# Fitting a nanobody to thioredoxin

Thioredoxin's active site poses a problem of chemical matching. A bulky tryptophan and a cysteine lie near nonpolar side chains, polar groups and backbone, and a binder must cover the greasy parts without leaving polar atoms buried and unpaired.

Thioredoxin target: MSKVVHYAGEDFQTETLVQNGVTLVDFFATWCGPCQMLGPVLDELSNSADYKIVKVDVDQANELAVQFGVRSVPTMVIFKDGQPVETLVGFMTQDEIDKKVQAYK

Starting nanobody (VHH): DVQLVESGGGLVHPGGSLRLSCAASGRTISTYVMGWFRQAPGKDREFVAAIGPGRGFTYYADSVQGRFTISRDNDKNSVYLQMNSLKPEDTAVYYCAAQIRPIDFFDPGNIDYWGRGTQVTVSS

Predicted structure:
């Protein structure tokens, strides 16, 4: 089943979300068509990935998105040990996403 | 009970720029998803750009990404579309659109209010 974590307004910088290892964070909006297409892609990826995947709704957690310089949706940010290391703007396929994230493992 | 009035259209040469404005009246639009669609003769309306409520996160059609910038000024109850590097393919009537609830896709079937449109013509 999907292992995607849905951010619910907890402390993002705590050890539970991005502090250790590699984490992919997807910033999305419900009114954004490509974001809806990305959801199933991330669900499937989460079942095979050896890194965490977190989704953040920008309309509910806009301060977080601003903190990491996100201005458009969908935008994914790769974190390594709590630090943002790469930003991926727009829809991407499962293979494209995984290739990008694996570069930081 | 919301009226959207577009302005700023006109004739421009290829490579030129235009800035479209959409002024809303009747209700405050700060919590709406706002955006622009365009319609060329003989075609369906197509999505151009959208901007979310609050901080104003944006989404653009691939064909305009990097050339167009949507923005909003909630104090003036207005939305803007800065159009740079215009091409003949951008020729269309541009419509301002408002979606009250940011829960469904921003597409024609989910738009609550439409403007009357403003003509943009890109021609040599």
């Amino acid at each position: 089943m999907s292992k995607v974590v849905h951010y619910a307004g907890e402390d993002f910088q705590t050890e539970t979300l991005v502090q250790n290892g590699v984490t992919l964070v997807d910033f999305f909006a419900t009114w954004c068509g490509p974001c809806q297409m990305l959801g199933p892609v991330l669900d499937e990826l989460s079942n095979s990935a050896d890194y965490k995947i977190v989704k953040v709704d920008v309309d509910q957690a806009n301060e977080l998105a601003v903190q990491f310089g996100v201005r458009s949706v969908p935008t994914m940010v790769i974190f390594k040990d709590g630090q943002p290391v790469e930003t991926l703007v727009g829809f991407m396929t499962q293979d494209e996403i995984d290739k990008k994230v694996q570069a930081y493992k | 009970d919301v009226q959207l009035v577009e302005s700023g259209g006109g004739l421009v040469h290829p490579g030129g720029s235009l800035r479209l404005s959409c002024a809303a009246s009747g209700r405050t639009i700060s919590t709406y998803v706002m955006g622009w669609f365009r319609q060329a003769p003989g075609k369906d309306r197509e999505f151009v750009a959208a901007i979310g409520p609050g901080r104003g996160f944006t989404y653009y059609a691939d064909s305009v990404q990097g050339r167009f910038t949507i923005s909003r000024d909630n104090d003036k109850n207005s939305v803007y579309l800065q159009m740079n590097s215009l091409k003949p393919e951008d020729t269309a009537v541009y419509y301002c659109a408002a979606q009250i609830r940011p829960i469904d896709f921003f597409d024609p079937g989910n738009i609550d209010y439409w403007g009357r449109g403003t003509q943009v013509t890109v021609s040599s």

All structures and outcomes here are computed, and no affinity has been measured. Numbering is sequential along each chain, with no antibody scheme applied. Residues belong to the nanobody unless marked as the target's. Each round mutates the running best, initially the starting design, and is compared with it.

## Round 1: D104→E

D104, in CDR3, grazes target T30 and W31. Does D104→E weaken binding?

Prediction: No, binding looks unaffected, and D104 stays. Glutamate grazes the same residues, so lengthening the acid apparently adds little.

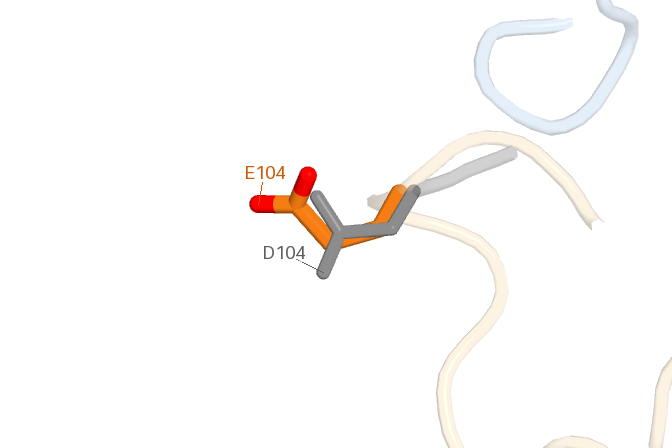
D104→E, with no target residue near enough to draw; close-ups show old side chains gray, new ones orange and target residues blue. Only one of the repeated predictions is pictured each time, with dashes for its possible hydrogen bonds; only those that persist from model to model count as bonds in the text.

## Round 2: F57→W

F57, in CDR2, packs against target V58, N62, A65, V70 and R71. What happens to binding in the F57→W variant?

Prediction: It likely goes down, so F57 stays. The variant has no reliable pose. The larger indole may fit poorly where a phenyl ring nestles.

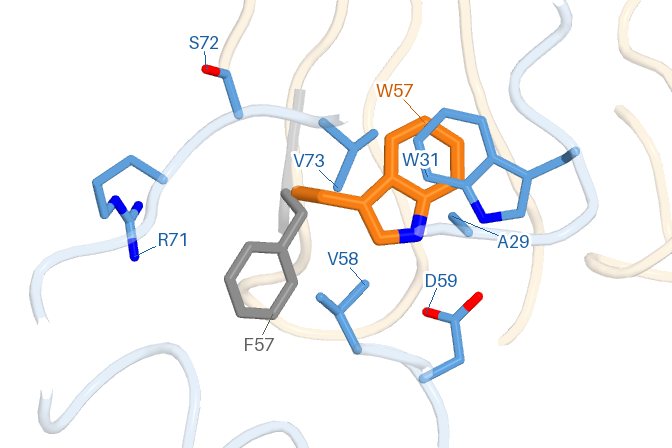
F57→W laid onto the earlier pose, with target W31, V58, R71 and V73.

## Round 3: G52→W

G52, in CDR2, lightly brushes target W31. Does G52→W leave binding intact?

Prediction: No, it impairs binding and is discarded. The complex cannot be placed with confidence, perhaps because there is little room for a side chain here.

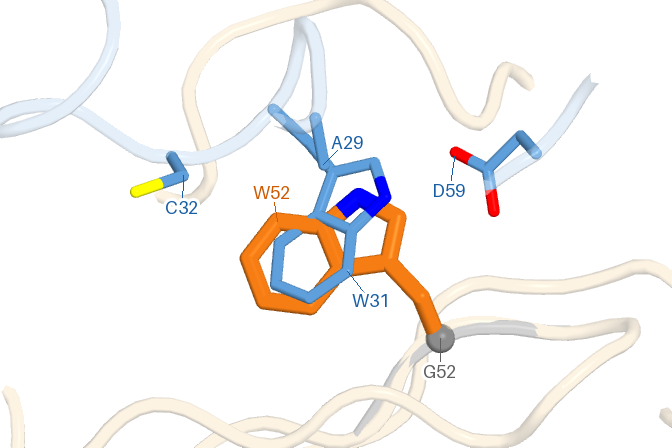
G52→W laid onto the earlier pose, with target A29, W31, C32 and D59.

## Round 4: T58→V/F106→E

T58, in CDR2, forms backbone-to-backbone hydrogen bonds with target R71 and V73, plus another bond to that arginine's backbone. F106, in CDR3, pairs its backbone with that of target W31. Which direction does binding move with T58→V/F106→E?

Prediction: Upward, and both mutations enter the running best. Valine keeps the backbone pairing, lacks the extra bond and packs against target S72. E106 only skims target G33 and P34. F105 takes over the bond to target W31 while leaving target G33 and Q36. This rearrangement may help, but neither mutation can be credited alone.

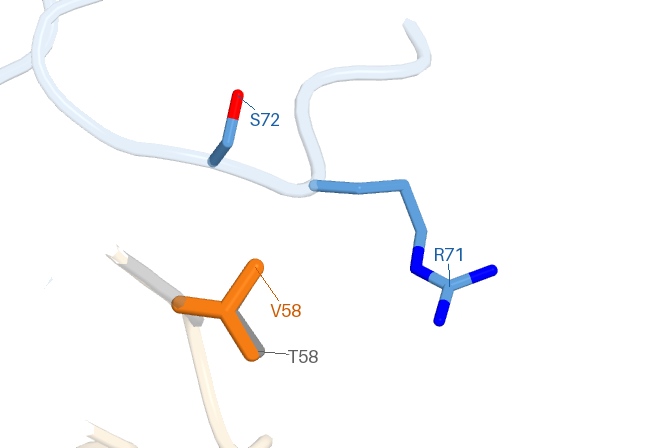
T58→V with target R71 and S72.

## Round 5: I51→F/E106→V

I51, in CDR2, has marginal contact with target W31, as E106 does with target G33 and P34. In what direction, if any, would I51→F/E106→V move binding?

Prediction: Downward, so neither is kept. No dependable pose emerges. Added bulk at 51 or the missing acid at 106 could be responsible.

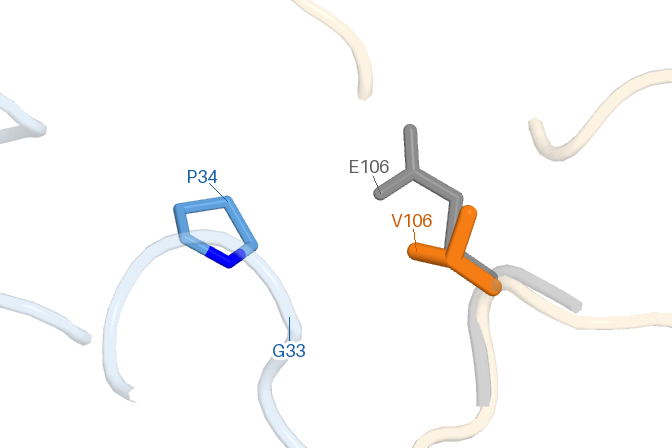
E106→V with target G33 and P34.

## Round 6: G52→L

G52 just reaches target W31. Assume G52→L were introduced. Is binding predicted to drop?

Prediction: Yes, sharply, and glycine stays. The pose is uncertain, as it was with tryptophan. Tight space, or a backbone shape that needs glycine, could explain both results.

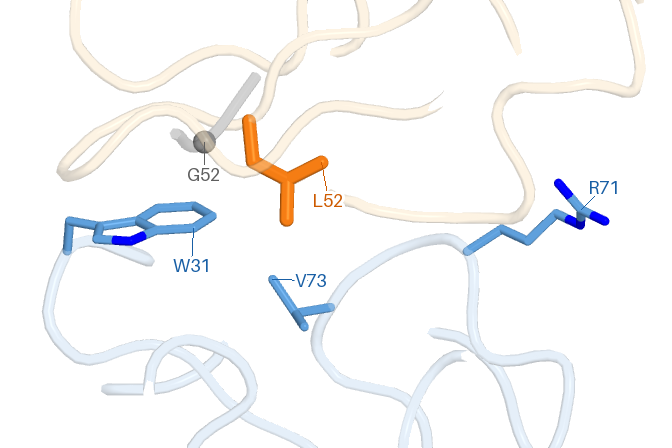
G52→L with target W31, R71 and V73.

## Round 7: R55→V/Y59→L

In CDR2, R55 rests against target N62 and V66, and Y59 against target C32 and P34. Does R55→V/Y59→L weaken binding?

Prediction: No, it strengthens it greatly, and the pair joins the running best. V55 keeps both contacts. L59 keeps its own and adds target W31, while P53 now meets target D59. Compact nonpolar side chains may let the loop settle more snugly, though their separate contributions are unknown.

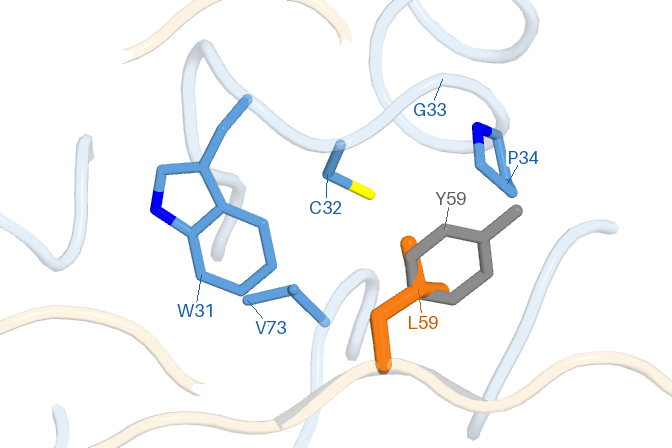
Y59→L with target W31, C32, P34 and V73.

## Round 8: G52→L/F57→Y

G52 borders target W31, and F57 lies against target V58, N62, A65, V70 and R71. What happens to binding in the G52→L/F57→Y variant?

Prediction: It likely goes far down, and both are dropped. No convincing pose is found. G52→L has a similar effect alone, so this reveals little about tyrosine's hydroxyl.

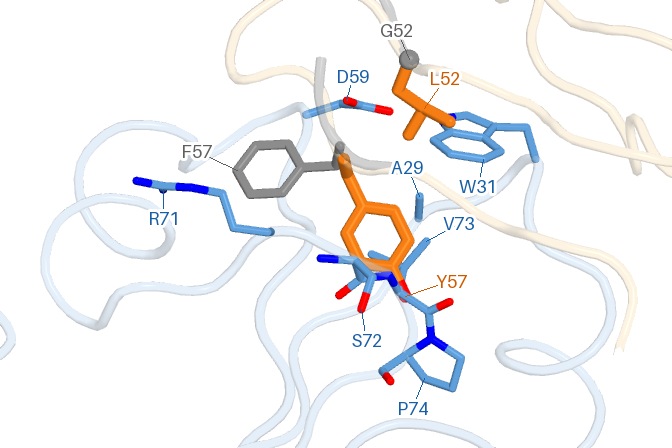
G52→L/F57→Y laid onto the earlier pose, with target W31, D59, R71 and V73.

## Round 9: I103→W

I103, in CDR3, makes glancing contact with target T30 and W31. Does I103→W leave binding intact?

Prediction: No, it impairs binding severely and is set aside. The binder's placement becomes unreliable. A rigid double ring may crowd this edge of the interface.

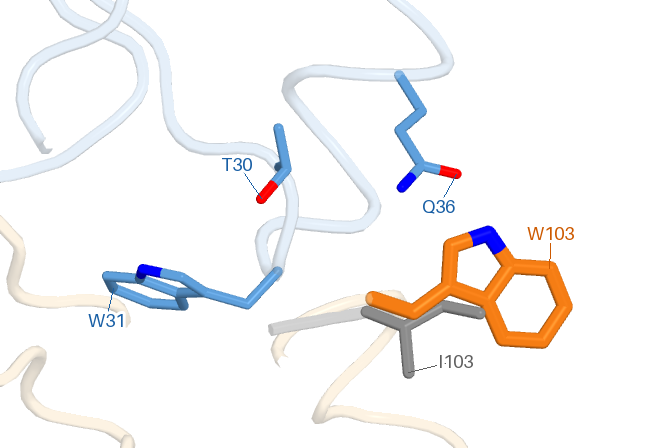
I103→W laid onto the earlier pose, with target T30, W31 and Q36.

## Round 10: I103→E

I103 still sits at the fringe of target T30 and W31. Which direction does binding move with I103→E?

Prediction: Upward, and E103 is carried into the running best. Glutamate makes the same faint contacts, which therefore do not explain the gain. An acid may simply suit a partly exposed position.

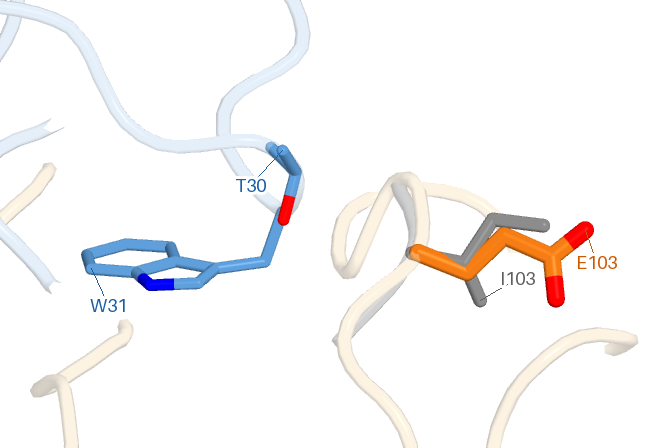
I103→E with target T30 and W31.

## Round 11: F57→W/E103→K

F57 covers target V58, N62, A65, V70 and R71, while E103 brushes target T30 and W31. In what direction, if any, would F57→W/E103→K move binding?

Prediction: Steeply downward, so neither is retained. W57 adds target V66, S72 and V73 and hydrogen-bonds to the backbone of target V70, but V55 loses target N62. K103 remains peripheral. Broader contact need not mean a better fit: tryptophan also fares poorly alone, and the charge reversal may add to the cost.

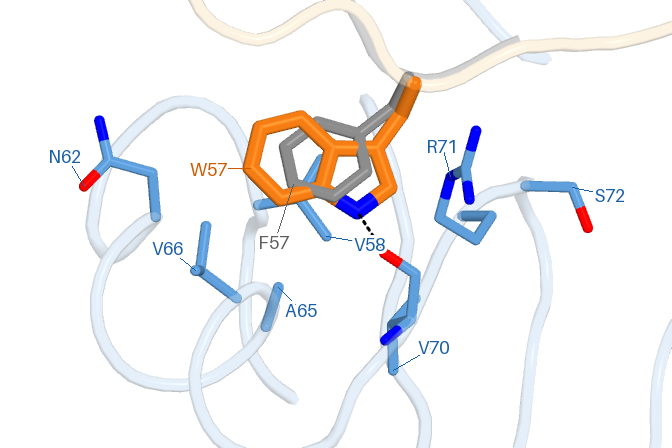
F57→W with target V58, N62, A65, V66, V70 and R71.

## Round 12: V58→K/Q99→L

V58 pairs its backbone with target R71 and V73 and packs against target S72. Q99, in CDR3, grazes target W31. Assume V58→K/Q99→L were introduced. Is binding predicted to drop?

Prediction: Yes, by a wide margin, and both are discarded. The pose is unresolved. Lysine lacks the strand-favoring branch of threonine and valine and brings positive charge near target R71, but L99 could also be at fault.

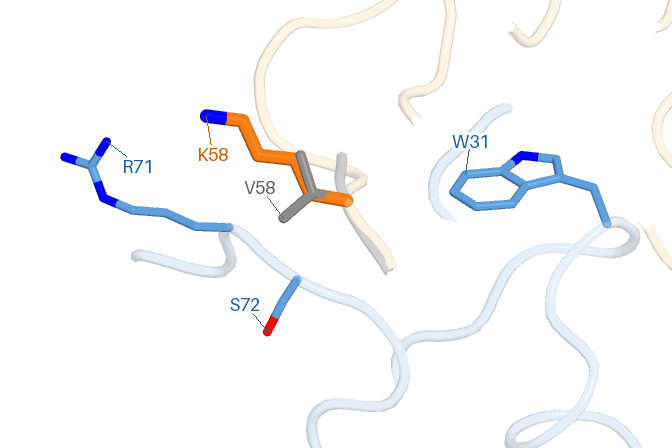
V58→K laid onto the earlier pose, with target W31, R71 and S72.

## Round 13: R101→K/D104→V

In CDR3, R101 has no persistent target contact, and D104 skims target T30, W31, G33 and Q36. Does R101→K/D104→V weaken binding?

Prediction: No, it strengthens it, giving a new running best. K101 also lacks steady contact, while V104 packs against target G33. Valine may cover this glycine more readily than an acid that prefers water, although the lysine could contribute indirectly.

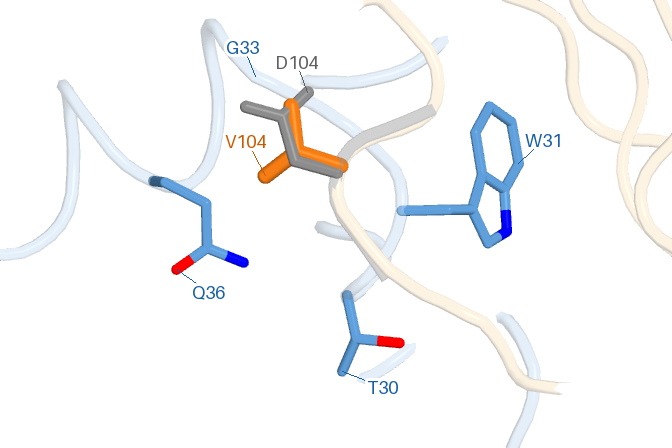
D104→V with target T30, W31, G33 and Q36.

## Round 14: G56→I/F57→L

G56, in CDR2, just touches target R71, and F57 contacts target V58, N62, A65, V70 and R71. What happens to binding in the G56→I/F57→L variant?

Prediction: It likely falls a long way, and neither is kept. I56 meets target N62, which V55 loses. L57 trades target N62, A65 and V70 for target W31, S72 and V73. Binder V58 loses its packing with target S72 and its backbone bond to target V73. Either mutation may have disturbed the loop's fit.

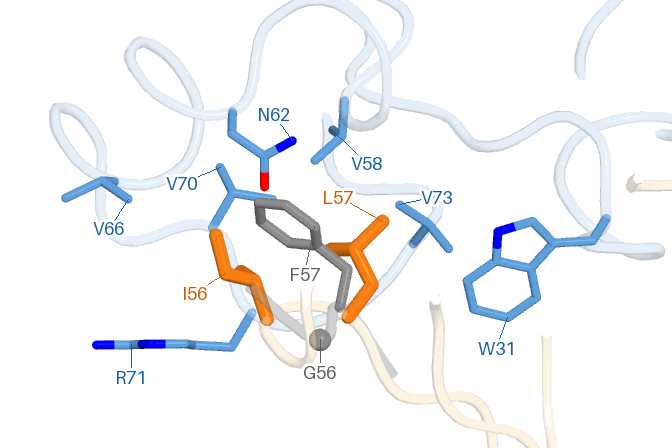
G56→I/F57→L with target W31, V58, N62, V70, R71 and V73.

## Round 15: F105→W

F105, in CDR3, forms a backbone-to-backbone hydrogen bond with target W31. Does F105→W leave binding intact?

Prediction: No, it impairs binding, so F105 stays. W105 keeps the bond, and the contacts offer no explanation for the decline.

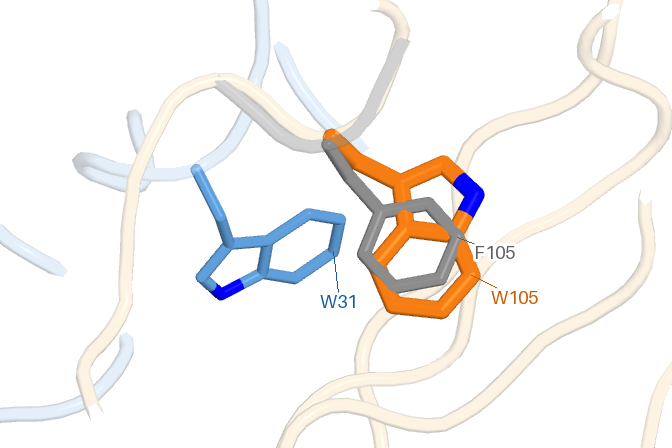
F105→W with target W31.

## Round 16: A50→K/P102→Y

A50 in CDR2 and P102 in CDR3 both pack against target W31. Which direction does binding move with A50→K/P102→Y?

Prediction: Sharply downward, and both are dropped. No trustworthy pose results. Either larger side chain could obstruct the target's tryptophan, and losing proline may loosen CDR3.

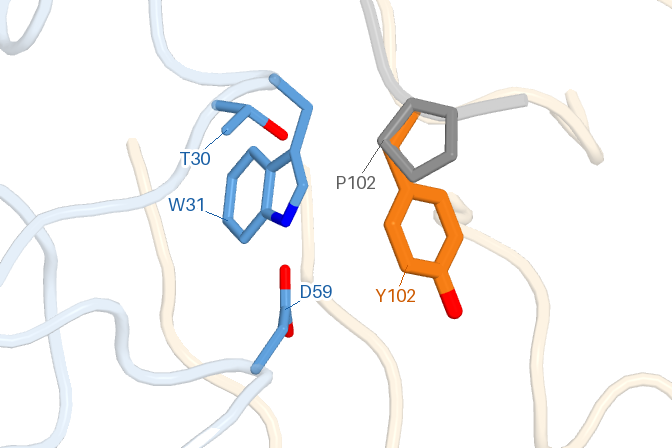
P102→Y with target T30, W31 and D59.

## Round 17: V55→R/L59→Y

V55 now contacts target N62, and L59 lies against target W31, C32 and P34. In what direction, if any, would V55→R/L59→Y move binding?

Prediction: Far downward, so V55 and L59 remain. R55 reaches target N62 and V66, but Y59 holds only target P34. This reversal of round 7 suggests that leucine fits the active-site surface better, although the two mutations again come together.

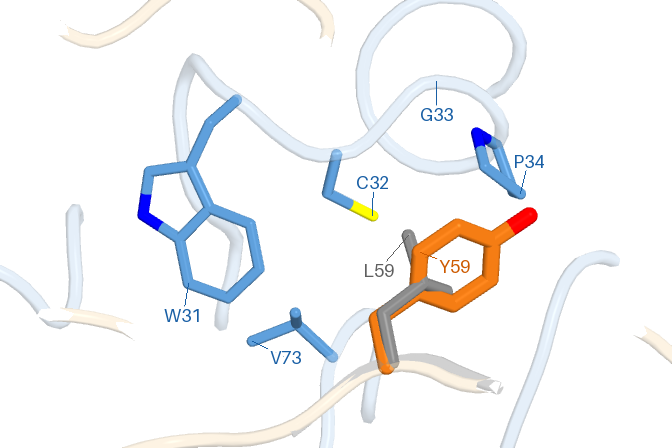
L59→Y with target W31, C32, P34 and V73.

## Round 18: A50→I

A50 sets its methyl group against target W31. Assume A50→I were introduced. Is binding predicted to drop?

Prediction: Yes, heavily, and alanine stays. I50 makes no lasting target contact, and L59 also loses target W31. The extra bulk probably displaces the tryptophan from its snug position.

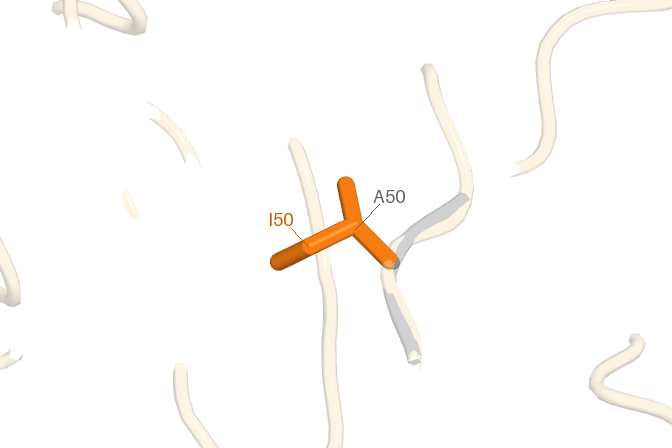
A50→I with the old binder laid onto the new pose and no target residue near enough to draw.

## Round 19: G52→H/P102→I

G52 brushes target W31, and P102 packs against it. Does G52→H/P102→I weaken binding?

Prediction: Yes, greatly, so neither is adopted. The pose is again in doubt. The result fits the other replacements of G52, leaving isoleucine's share unknown.

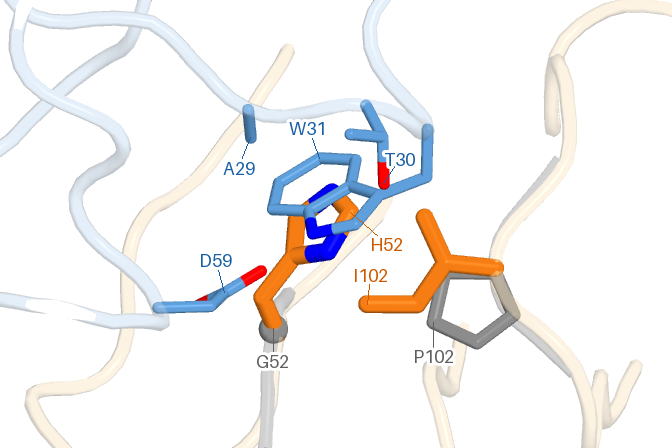
G52→H/P102→I laid onto the earlier pose, with target A29, T30, W31 and D59.

## The final design

The best design comes from round 13 and carries R55→V/T58→V/Y59→L/R101→K/I103→E/D104→V/F106→E. It is predicted to bind far better than the start, with a confidently modelled interface.

Final nanobody: DVQLVESGGGLVHPGGSLRLSCAASGRTISTYVMGWFRQAPGKDREFVAAIGPGVGFVLYADSVQGRFTISRDNDKNSVYLQMNSLKPEDTAVYYCAAQIKPEVFEDPGNIDYWGRGTQVTVSS

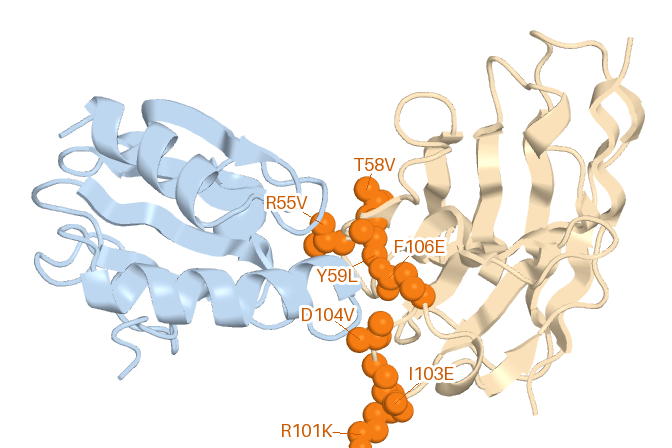
The whole final complex, with the target pale blue, the binder pale orange and side chains that differ from the start as orange spheres.

## What this target wants

The predictions favor a close, nonpolar enclosure for target W31, built from V33 in CDR1, A50, L59 and P102, with the backbone of F105 supplying a hydrogen bond. Alanine at 50 and glycine at 52 appear to leave the room this requires.

Along CDR2, they favor phenylalanine at 57 against target V58, N62, A65, V70 and R71, and a branched residue at 58 whose backbone pairs with target R71 and V73. V55 meets target N62, P53 meets target D59, and L59 also covers target C32 and P34.

In CDR3, they favor glutamate at the peripheral position 103. At target G33, V104 packs and E106 hydrogen-bonds to the backbone. Like the mutations at 55, 58 and 59, these last two are supported only as members of pairs.

The predictions argue against enlarging 50 or 52, placing tryptophan at 57, 103 or 105, and disturbing the backbone pairing at 58. Modelled binding here seems to depend more on close fit than on large side chains.